The binder covers a largely hydrophobic stretch of beta strands, together with neighbouring loops, on a DUF2158 domain-containing protein from Gammaproteobacteria. All structures and outcomes here come from computation, and no affinity has been measured.

Target sequence: MILDRKPIYQIGDIVKLNSGGPEMVIFKATSPAKRPFDFTGNYQCQWFAGQKLESAKFAEASLTLISRKID

Starting antibody Fv: VH: EVQLVQSGAEVKKPGSSVKVSCKASGGNFRKYVISWVRQAPGQGLEWMGGIVPIYGTTNYAQKFQGRVTITADESTSTAYMELSSLRSEDTAVYYCARNLVFEFGEVIWGQGTLVTVSS VL: NFMLTQPHSVSESPGKTVTISCTRSSGSIGDYLVYWYQQRPGSAPTTVIYRYSRRPSGVPDRFSGSIDSSSNSASLTISGLKTEDEADYYCQSYGDNILSLVFGGGTKLTVL

Modelled complex:
């Protein structure tokens, strides 16, 4: 269940909370300190509130994709 | 293609100020994070601060807090770094560098601006 | 405040492989993106690795990047060394946000 989880977002994806709020960037998928690359189901997101750059961790299920850079 | 072109070399006296410009072309300046990085002769790269022009958000390295001011002009796609109270140890090549806000792509560097501080 | 520590210099023969380390003093290396820059004498730096392991267009695939959580470090590996790879190499990472940058001290690579 949780152990079979794969990330659906990548660094640089623009997302927003399902409940509303600002557009945010996926800064990284979070991992345990001893197991980098193990996806915990959370992302560190960043956004601007006026001139202030804010950062917080959100669960994958709480996010909706807004846009993704095509490379 | 994205280019950053910086203003020419300057020779300054101690106690004065210098303002270096960094003009961007070939991309969307509104999506940039512009960082300023200096390199003293024979030394490594040292981050001074940066700006997100569309939001006006700045952040400065503690070492330069109070002496550096970073600004941007969206109408000319140009960022500026002003360093005041110059000392001989401020002699360095000053670079601007651009990443894309939130995309974390390849960093594009300006050619550098030599600032020499001598009496 | 945190530091990124690199060896001062490394050297290796043409055709061989070299690895340059970049150790983060606090915070997990896996939580903060890592970039690698090449600087040839008299020139501005150029990006050879971004986001830990990705190569910009035009950078040869003999350049690779990785991280190691147990040593809390990133590495730049250059295989098939050529004399043109002789340069200074810098790692760069982030603090808590996209405006909080720190550079490593730089590594002079000599190709003998």
């Amino acid at each position: 269940m949780i152990l079979d989880r794969k990330p659906i977002y990548q660094i640089g994806d623009i997302v927003k909370l399902n409940s509303g709020g600002p557009e945010m960037v996926i800064f990284k998928a979070t991992s345990p300190a001893k197991r980098p690359f193990d996806f915990t189901g959370n992302y560190q997101c960043q956004w601007f509130a006026g001139q202030k750059l804010e950062s917080a961790k959100f669960a994958e299920a709480s996010l909706t994709l807004i846009s993704r850079k095509i490379d | 293609e994205v280019q950053l072109v910086q203003s020419g070399a300057e020779v300054k006296k101690p106690g004065s100020s210098v303002k270096v410009s960094c003009k961007a072309s070939g991309g969307n300046f509104r999506k940039y994070v512009i960082s300023w990085v200096r390199q003293a002769p024979g030394q490594g790269l040292e981050w001074m601060g940066g700006i997100v022009p569309i939001y006006g958000t700045t952040n400065y390295a503690q070492k330069f807090q109070g002496r550096v001011t970073i600004t941007a002009d969206e109408s000319t796609s140009t960022a500026y770094m002003e360093l005041s109270s110059l000392r001989s140890e401020d002699t360095a090549v000053y670079y601007c560098a651009r990443n894309l806000v939130f995309e974390f792509g390849e960093v594009i560097w300006g050619q550098g601006t030599l600032v020499t501080v001598s009496s | 405040n945190f530091m990124l520590t690199q060896p001062h210099s490394v050297s290796e023969s043409p055709g061989k492989t070299v690895t340059i380390s970049c150790t983060r003093s606090s915070g997990s290396i896996g939580d903060y993106l890592v970039y690698w820059y090449q600087q040839r004498p008299g020139s501005a730096p150029t990006t050879v690795i971004y986001r830990y392991s990705r190569r910009p267009s035009g950078v040869p695939d003999r350049f690779s990047g990785s991280i190691d959580s147990s040593s809390n470090s990133a590495s730049l590996t250059i295989s098939g060394l050529k004399t043109e790879d002789e340069a200074d190499y810098y790692c760069q990472s982030y603090g808590d946000n996209i405006l909080s940058l720190v550079f490593g001290g730089g590594t002079k690579l000599t190709v003998l």

Numbering runs sequentially along each chain. The heavy chain surrounds target Phe48 and reaches Ile14 and Val25, while the light chain covers target Leu53 and the loop at Pro36 and Phe37. Both meet target Ile11 and Phe27. Each candidate is compared with the parent sequence, the best design so far.

## Candidate 1

Light-chain Tyr32 grazes target Lys28, and light-chain Tyr94 rests on target Phe27. What do Tyr32Asp and Tyr94Arg do together?

Prediction: Computed binding is essentially unchanged, and the parent sequence stays. Asp32 forms a salt bridge with target Lys28, and Arg94 still lies against Phe27. The new charge pair may only repay its cost in lost hydration.

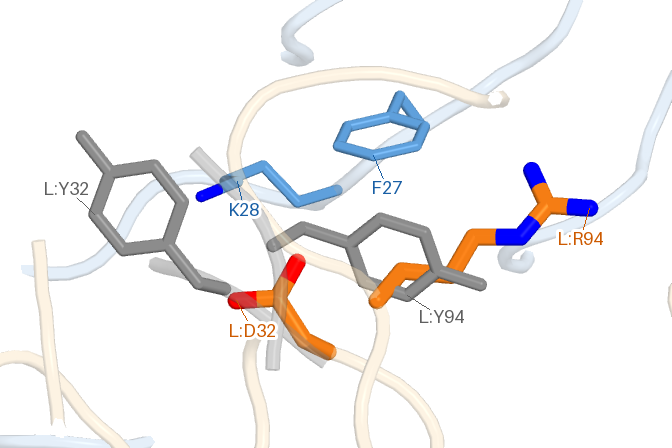
Light-chain Tyr32Asp and Tyr94Arg by target Phe27 and Lys28, with old side chains gray, new ones orange and target residues blue. Throughout, dashed lines are the polar contacts of just the one model drawn; the discussion ignores those that don't recur across predictions.

## Candidate 2

Heavy-chain Phe104 contacts target Ile11 and Phe27, and light-chain Tyr94 shares Phe27. How do Phe104Leu and Tyr94Phe fare?

Prediction: The pair is expected to reduce affinity and is dropped. No reliable bound structure emerges, so the loss could reflect the missing ring, the missing hydroxyl or both.

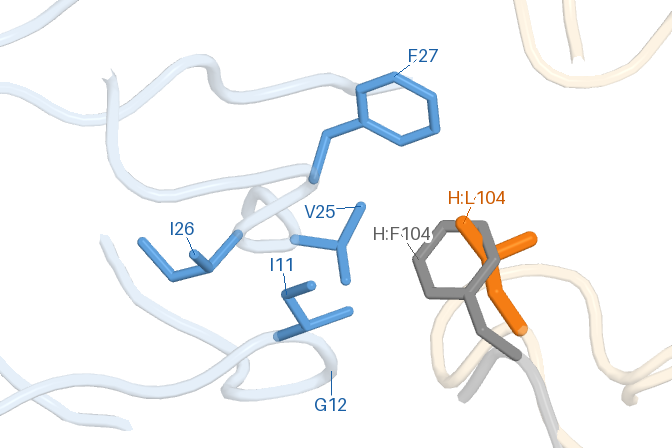
Heavy-chain Phe104Leu overlaid on the parent pose, near target Ile11 and Phe27.

## Candidate 3

Light-chain Ile98 sits against target Phe27 and Leu53. Does the isomeric substitution Ile98Leu matter?

Prediction: Modelled affinity increases, and this becomes the parent sequence. Leu98 keeps both contacts and adds a backbone hydrogen bond to target Gln46. Light-chain Ser28 and Ile29 also engage target Pro36 and Phe37, respectively. Moving the side-chain branch away from the backbone may let the loop settle closer.

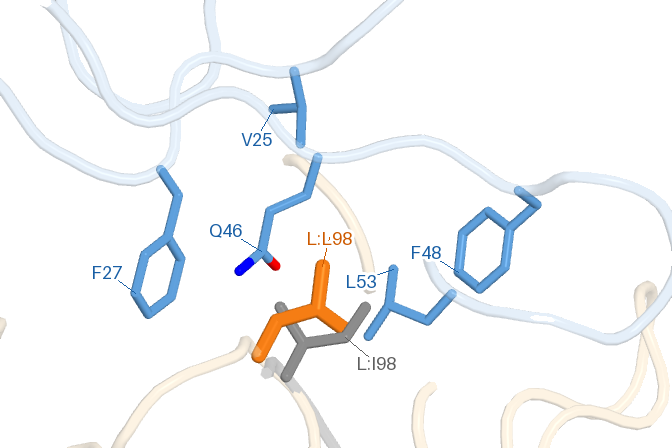
Light-chain Ile98Leu among target Phe27, Gln46 and Leu53.

## Candidate 4

Light-chain Leu98 now touches target Phe27, Gln46 and Leu53. What follows from Leu98Thr?

Prediction: This candidate is predicted to bind more weakly. Thr98 retains Phe27 and hydrogen bonds to Gln46 but loses Leu53, probably because it is too short. Light-chain Asp96 also loses its backbone bond to target Gln46, and light-chain Arg54 its salt bridge to target Asp71. Leucine stays.

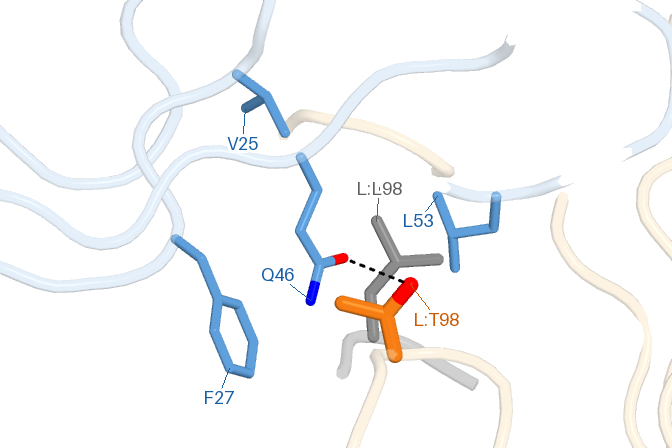
Light-chain Leu98Thr beside target Phe27, Gln46 and Leu53.

## Candidate 5

Light-chain Gly30 brushes target Phe37, while light-chain Leu99 leans on target Leu53. What happens with Gly30Lys and Leu99Asn?

Prediction: Computed binding is reduced, so neither is kept. Lys30 hydrogen bonds to target Ser31 and contacts Phe37, but Asn99 hardly reaches Leu53. Light-chain Ser28 and Ile29 lose their packing, and heavy-chain Phe104 shifts from target Phe27 to Val25. The lost nonpolar contacts may outweigh the gains.

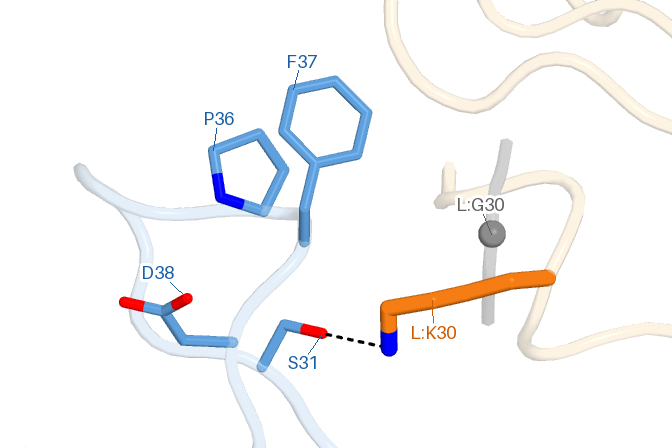
Light-chain Gly30Lys near target Ser31, Pro36 and Phe37.

## Candidate 6

Light-chain Leu98 meets target Phe27 and Leu53, and its backbone bonds to Gln46. What does Leu98Pro do?

Prediction: Modelled affinity decreases sharply, and proline is rejected. The complex cannot be placed with confidence. Proline lacks an amide hydrogen and restricts the backbone, so it could disrupt both the hydrogen bonding and the loop's shape.

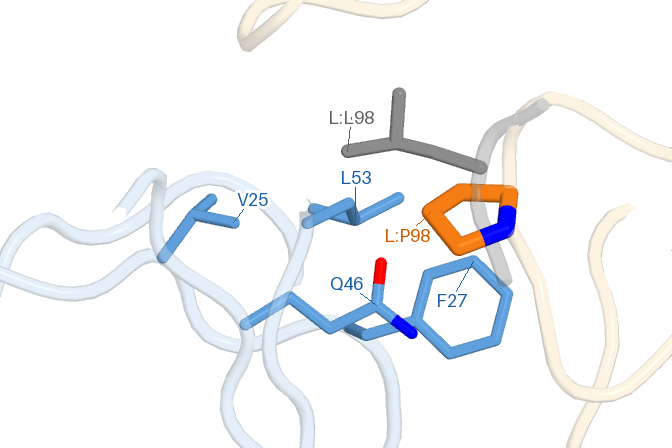
Light-chain Leu98Pro overlaid on the parent pose, by target Phe27, Gln46 and Leu53.

## Candidate 7

Heavy-chain Val52 touches target Phe48, and heavy-chain Phe102 spans target Ile14, Val25 and Phe48. How do Val52Trp and Phe102Thr compare?

Prediction: Expected binding is greatly reduced, with no dependable pose, and both are discarded. Tryptophan might crowd Phe48 and threonine might leave a gap, but this pair cannot separate the effects.

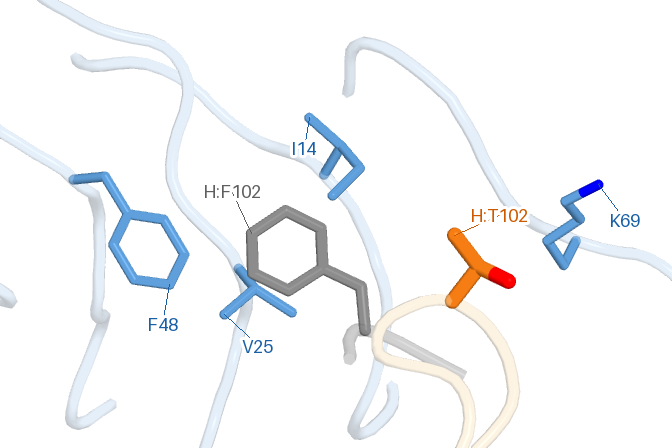
Heavy-chain Phe102Thr overlaid on the parent pose, near target Ile14, Val25 and Phe48.

## Candidate 8

Light-chain Tyr52 has no consistent target contact. What comes of Tyr52Phe?

Prediction: Computed affinity stays about level, and tyrosine remains. Phe52 reaches target Ile11, but heavy-chain Phe104 loses target Phe27 and light-chain Ser28 loses target Pro36. These changes plausibly cancel.

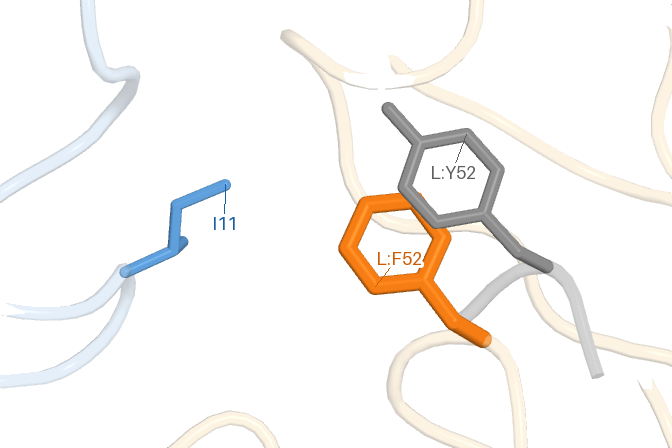
Light-chain Tyr52Phe beside target Ile11.

## Candidate 9

Heavy-chain Phe102 covers target Ile14, Val25 and Phe48. What does Phe102Thr do alone?

Prediction: The candidate is predicted to bind far more weakly and is set aside. This substitution therefore suffices for a large loss without heavy-chain Val52Trp. There is no trustworthy structure, but a small polar side chain presumably cannot span this hydrophobic patch.

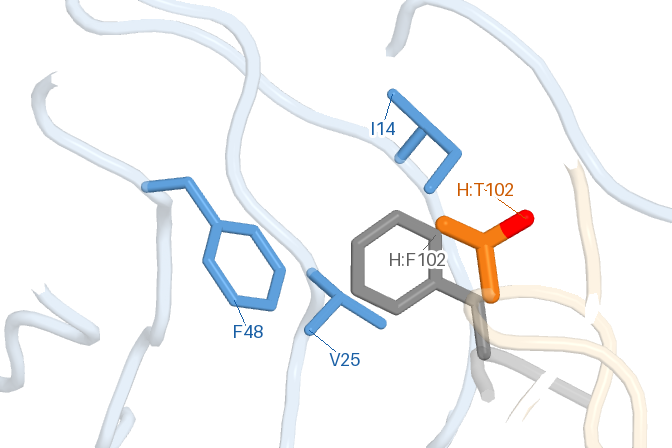
Heavy-chain Phe102Thr with target Ile14, Val25 and Phe48.

## Candidate 10

Heavy-chain Thr57 lies against target Phe48 and Gln51 and hydrogen bonds to the Gln51 backbone. What is the effect of Thr57Asp?

Prediction: Expected affinity decreases steeply, so threonine stays. The bound arrangement is uncertain. Aspartate may put a poorly hydrated charge beside Phe48, and it cannot donate a hydrogen bond as a hydroxyl can.

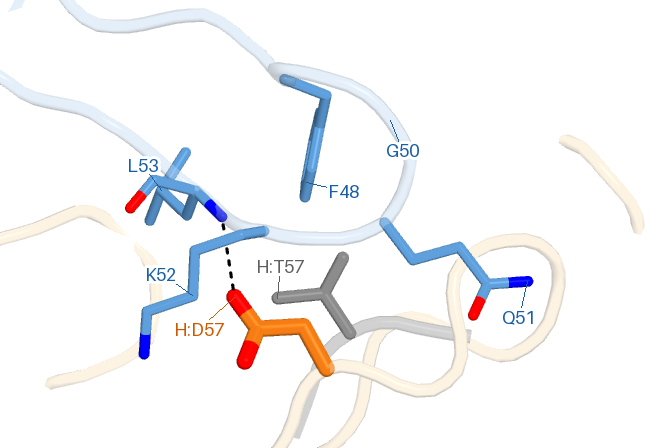
Heavy-chain Thr57Asp near target Phe48, Gly50 and Gln51.

## Candidate 11

Heavy-chain Val101 contacts target Phe48, and light-chain Tyr32 now lies along target Lys28 and hydrogen bonds to it. What do Val101Leu and Tyr32Leu bring?

Prediction: Computed binding is improved, and both enter the parent sequence. Leu101 stays on Phe48, while Leu32 only skims Lys28. Several contacts disappear, including that of heavy-chain Phe104 with target Phe27. Leucine may fit Phe48 better, but the contacts do not explain the gain, and neither substitution can be credited alone.

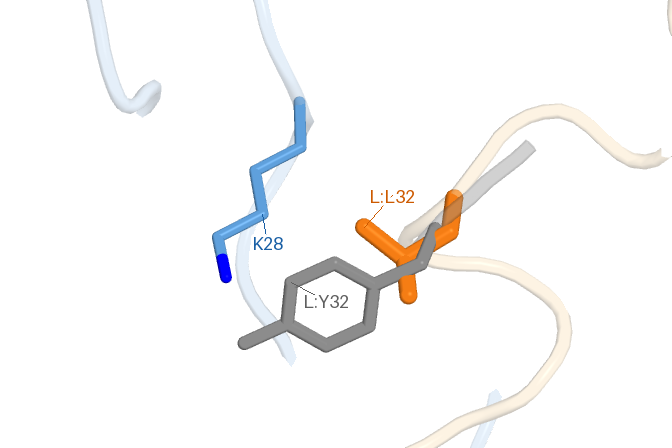
Light-chain Tyr32Leu beside target Lys28.

## Candidate 12

Heavy-chain Ile54 makes no lasting target contact, and light-chain Leu33 touches target Ile11. What happens with Ile54Lys and Leu33Lys?

Prediction: The pair is expected to enhance affinity and is carried forward. Lys54 remains unengaged, whereas Lys33 contacts target Ile11 and Phe27 and hydrogen bonds to the Phe27 backbone. Heavy-chain Phe104 regains that same target residue. Lysine's nonpolar stem and polar tip may suit this spot, though Lys54 could also contribute.

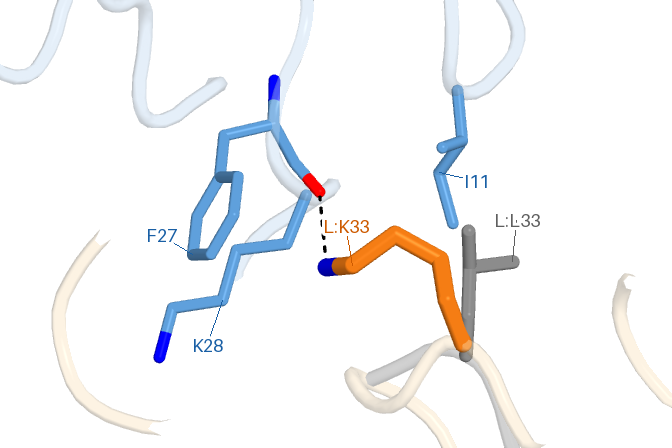
Light-chain Leu33Lys among target Ile11, Phe27 and Lys28.

## Candidate 13

Heavy-chain Glu103 forms a salt bridge with target Lys69. How does Glu103Tyr fare?

Prediction: Modelled binding is about the same, and glutamate is retained. Tyr103 lies against target Ile14 and Lys69 and hydrogen bonds to Ser67, while light-chain Tyr50 engages target Asp71. These contacts may simply offset the lost salt bridge.

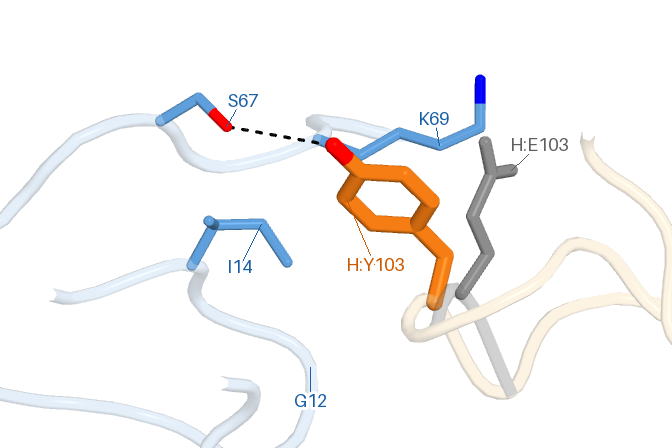
Heavy-chain Glu103Tyr near target Ile14, Ser67 and Lys69.

## Candidate 14

Light-chain Arg51 forms a salt bridge with target Asp71. What does Arg51Ser change?

Prediction: Computed affinity decreases, so arginine stays. Ser51 has no stable target partner, and light-chain Lys33 loses its hold on target Phe27. New contacts from light-chain Asp31 and Leu32 apparently cannot replace that hold and the charge pair.

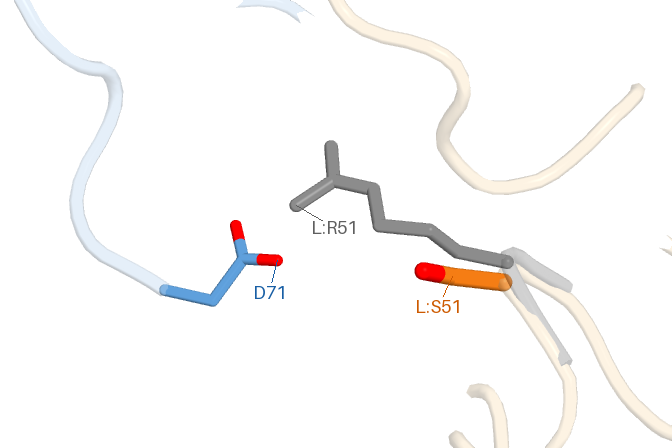
Light-chain Arg51Ser beside target Asp71.

## Candidate 15

Light-chain Arg54 now scarcely meets target Asp71, and light-chain Asn97 rests on target Leu53. What results from Arg54Asn and Asn97Tyr?

Prediction: Expected binding is effectively unchanged, and neither is adopted. Asn54 remains marginal, Tyr97 touches target Leu53 and Ser55, and light-chain Leu99 regains Leu53. The added contacts may be too peripheral to matter.

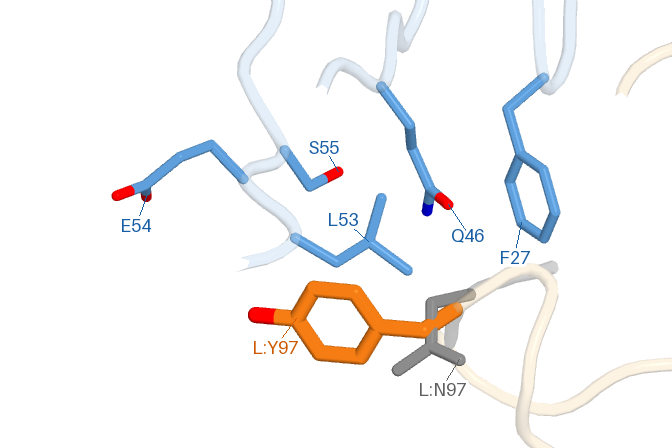
Light-chain Asn97Tyr near target Leu53 and Ser55.

## Candidate 16

Light-chain Leu99 only grazes target Leu53 in the parent sequence. What about Leu99His?

Prediction: This candidate is predicted to bind more weakly and is not kept. His99 touches Leu53 just as lightly, so contacts offer no explanation. Together with candidate 5, this hints that a nonpolar residue here supports the loop.

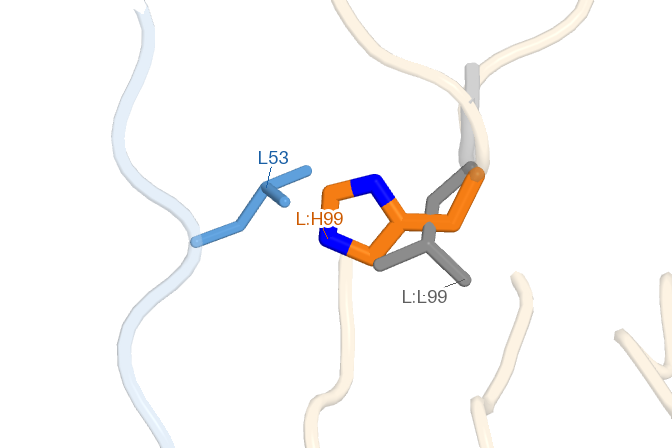
Light-chain Leu99His beside target Leu53.

## The design and its target

Candidate 12 is the overall best, carrying heavy-chain Ile54Lys and Val101Leu with light-chain Tyr32Leu, Leu33Lys and Ile98Leu. It is predicted to bind far more tightly than the start, with moderate confidence in the modelled interface.

Final sequence: VH: EVQLVQSGAEVKKPGSSVKVSCKASGGNFRKYVISWVRQAPGQGLEWMGGIVPKYGTTNYAQKFQGRVTITADESTSTAYMELSSLRSEDTAVYYCARNLLFEFGEVIWGQGTLVTVSS VL: NFMLTQPHSVSESPGKTVTISCTRSSGSIGDLKVYWYQQRPGSAPTTVIYRYSRRPSGVPDRFSGSIDSSSNSASLTISGLKTEDEADYYCQSYGDNLLSLVFGGGTKLTVL

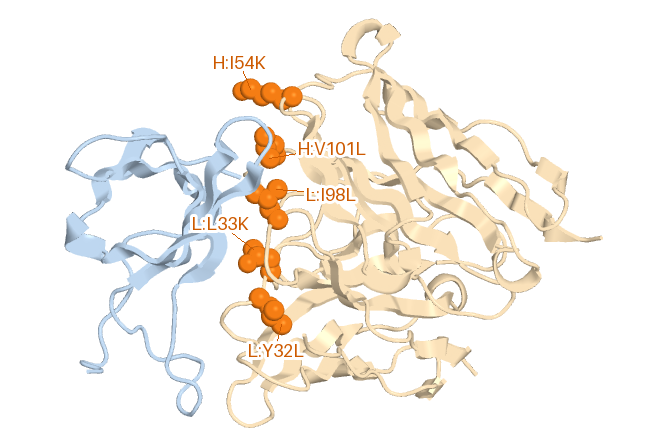
The final complex, with the target pale blue, the binder pale orange and side chains that differ from the start as orange spheres.

The predictions favor nonpolar cover for the target's strands. Around target Phe48, that means a large hydrophobic residue like heavy-chain Phe102, aliphatic neighbours, and the neutral hydroxyl of heavy-chain Thr57. Across target Phe27 and Leu53, light-chain Leu98 is preferred over isoleucine, threonine and especially proline. Light-chain Arg51 supplies a positive charge for target Asp71.

Paired substitutions give less direct support for heavy-chain Phe104 and light-chain Lys33 near target Ile11 and Phe27. The predictions argue against a small polar residue at heavy-chain 102, a negative charge at heavy-chain 57 and polar replacements for light-chain Leu99, and they give little reward for merely adding contacts at the rim.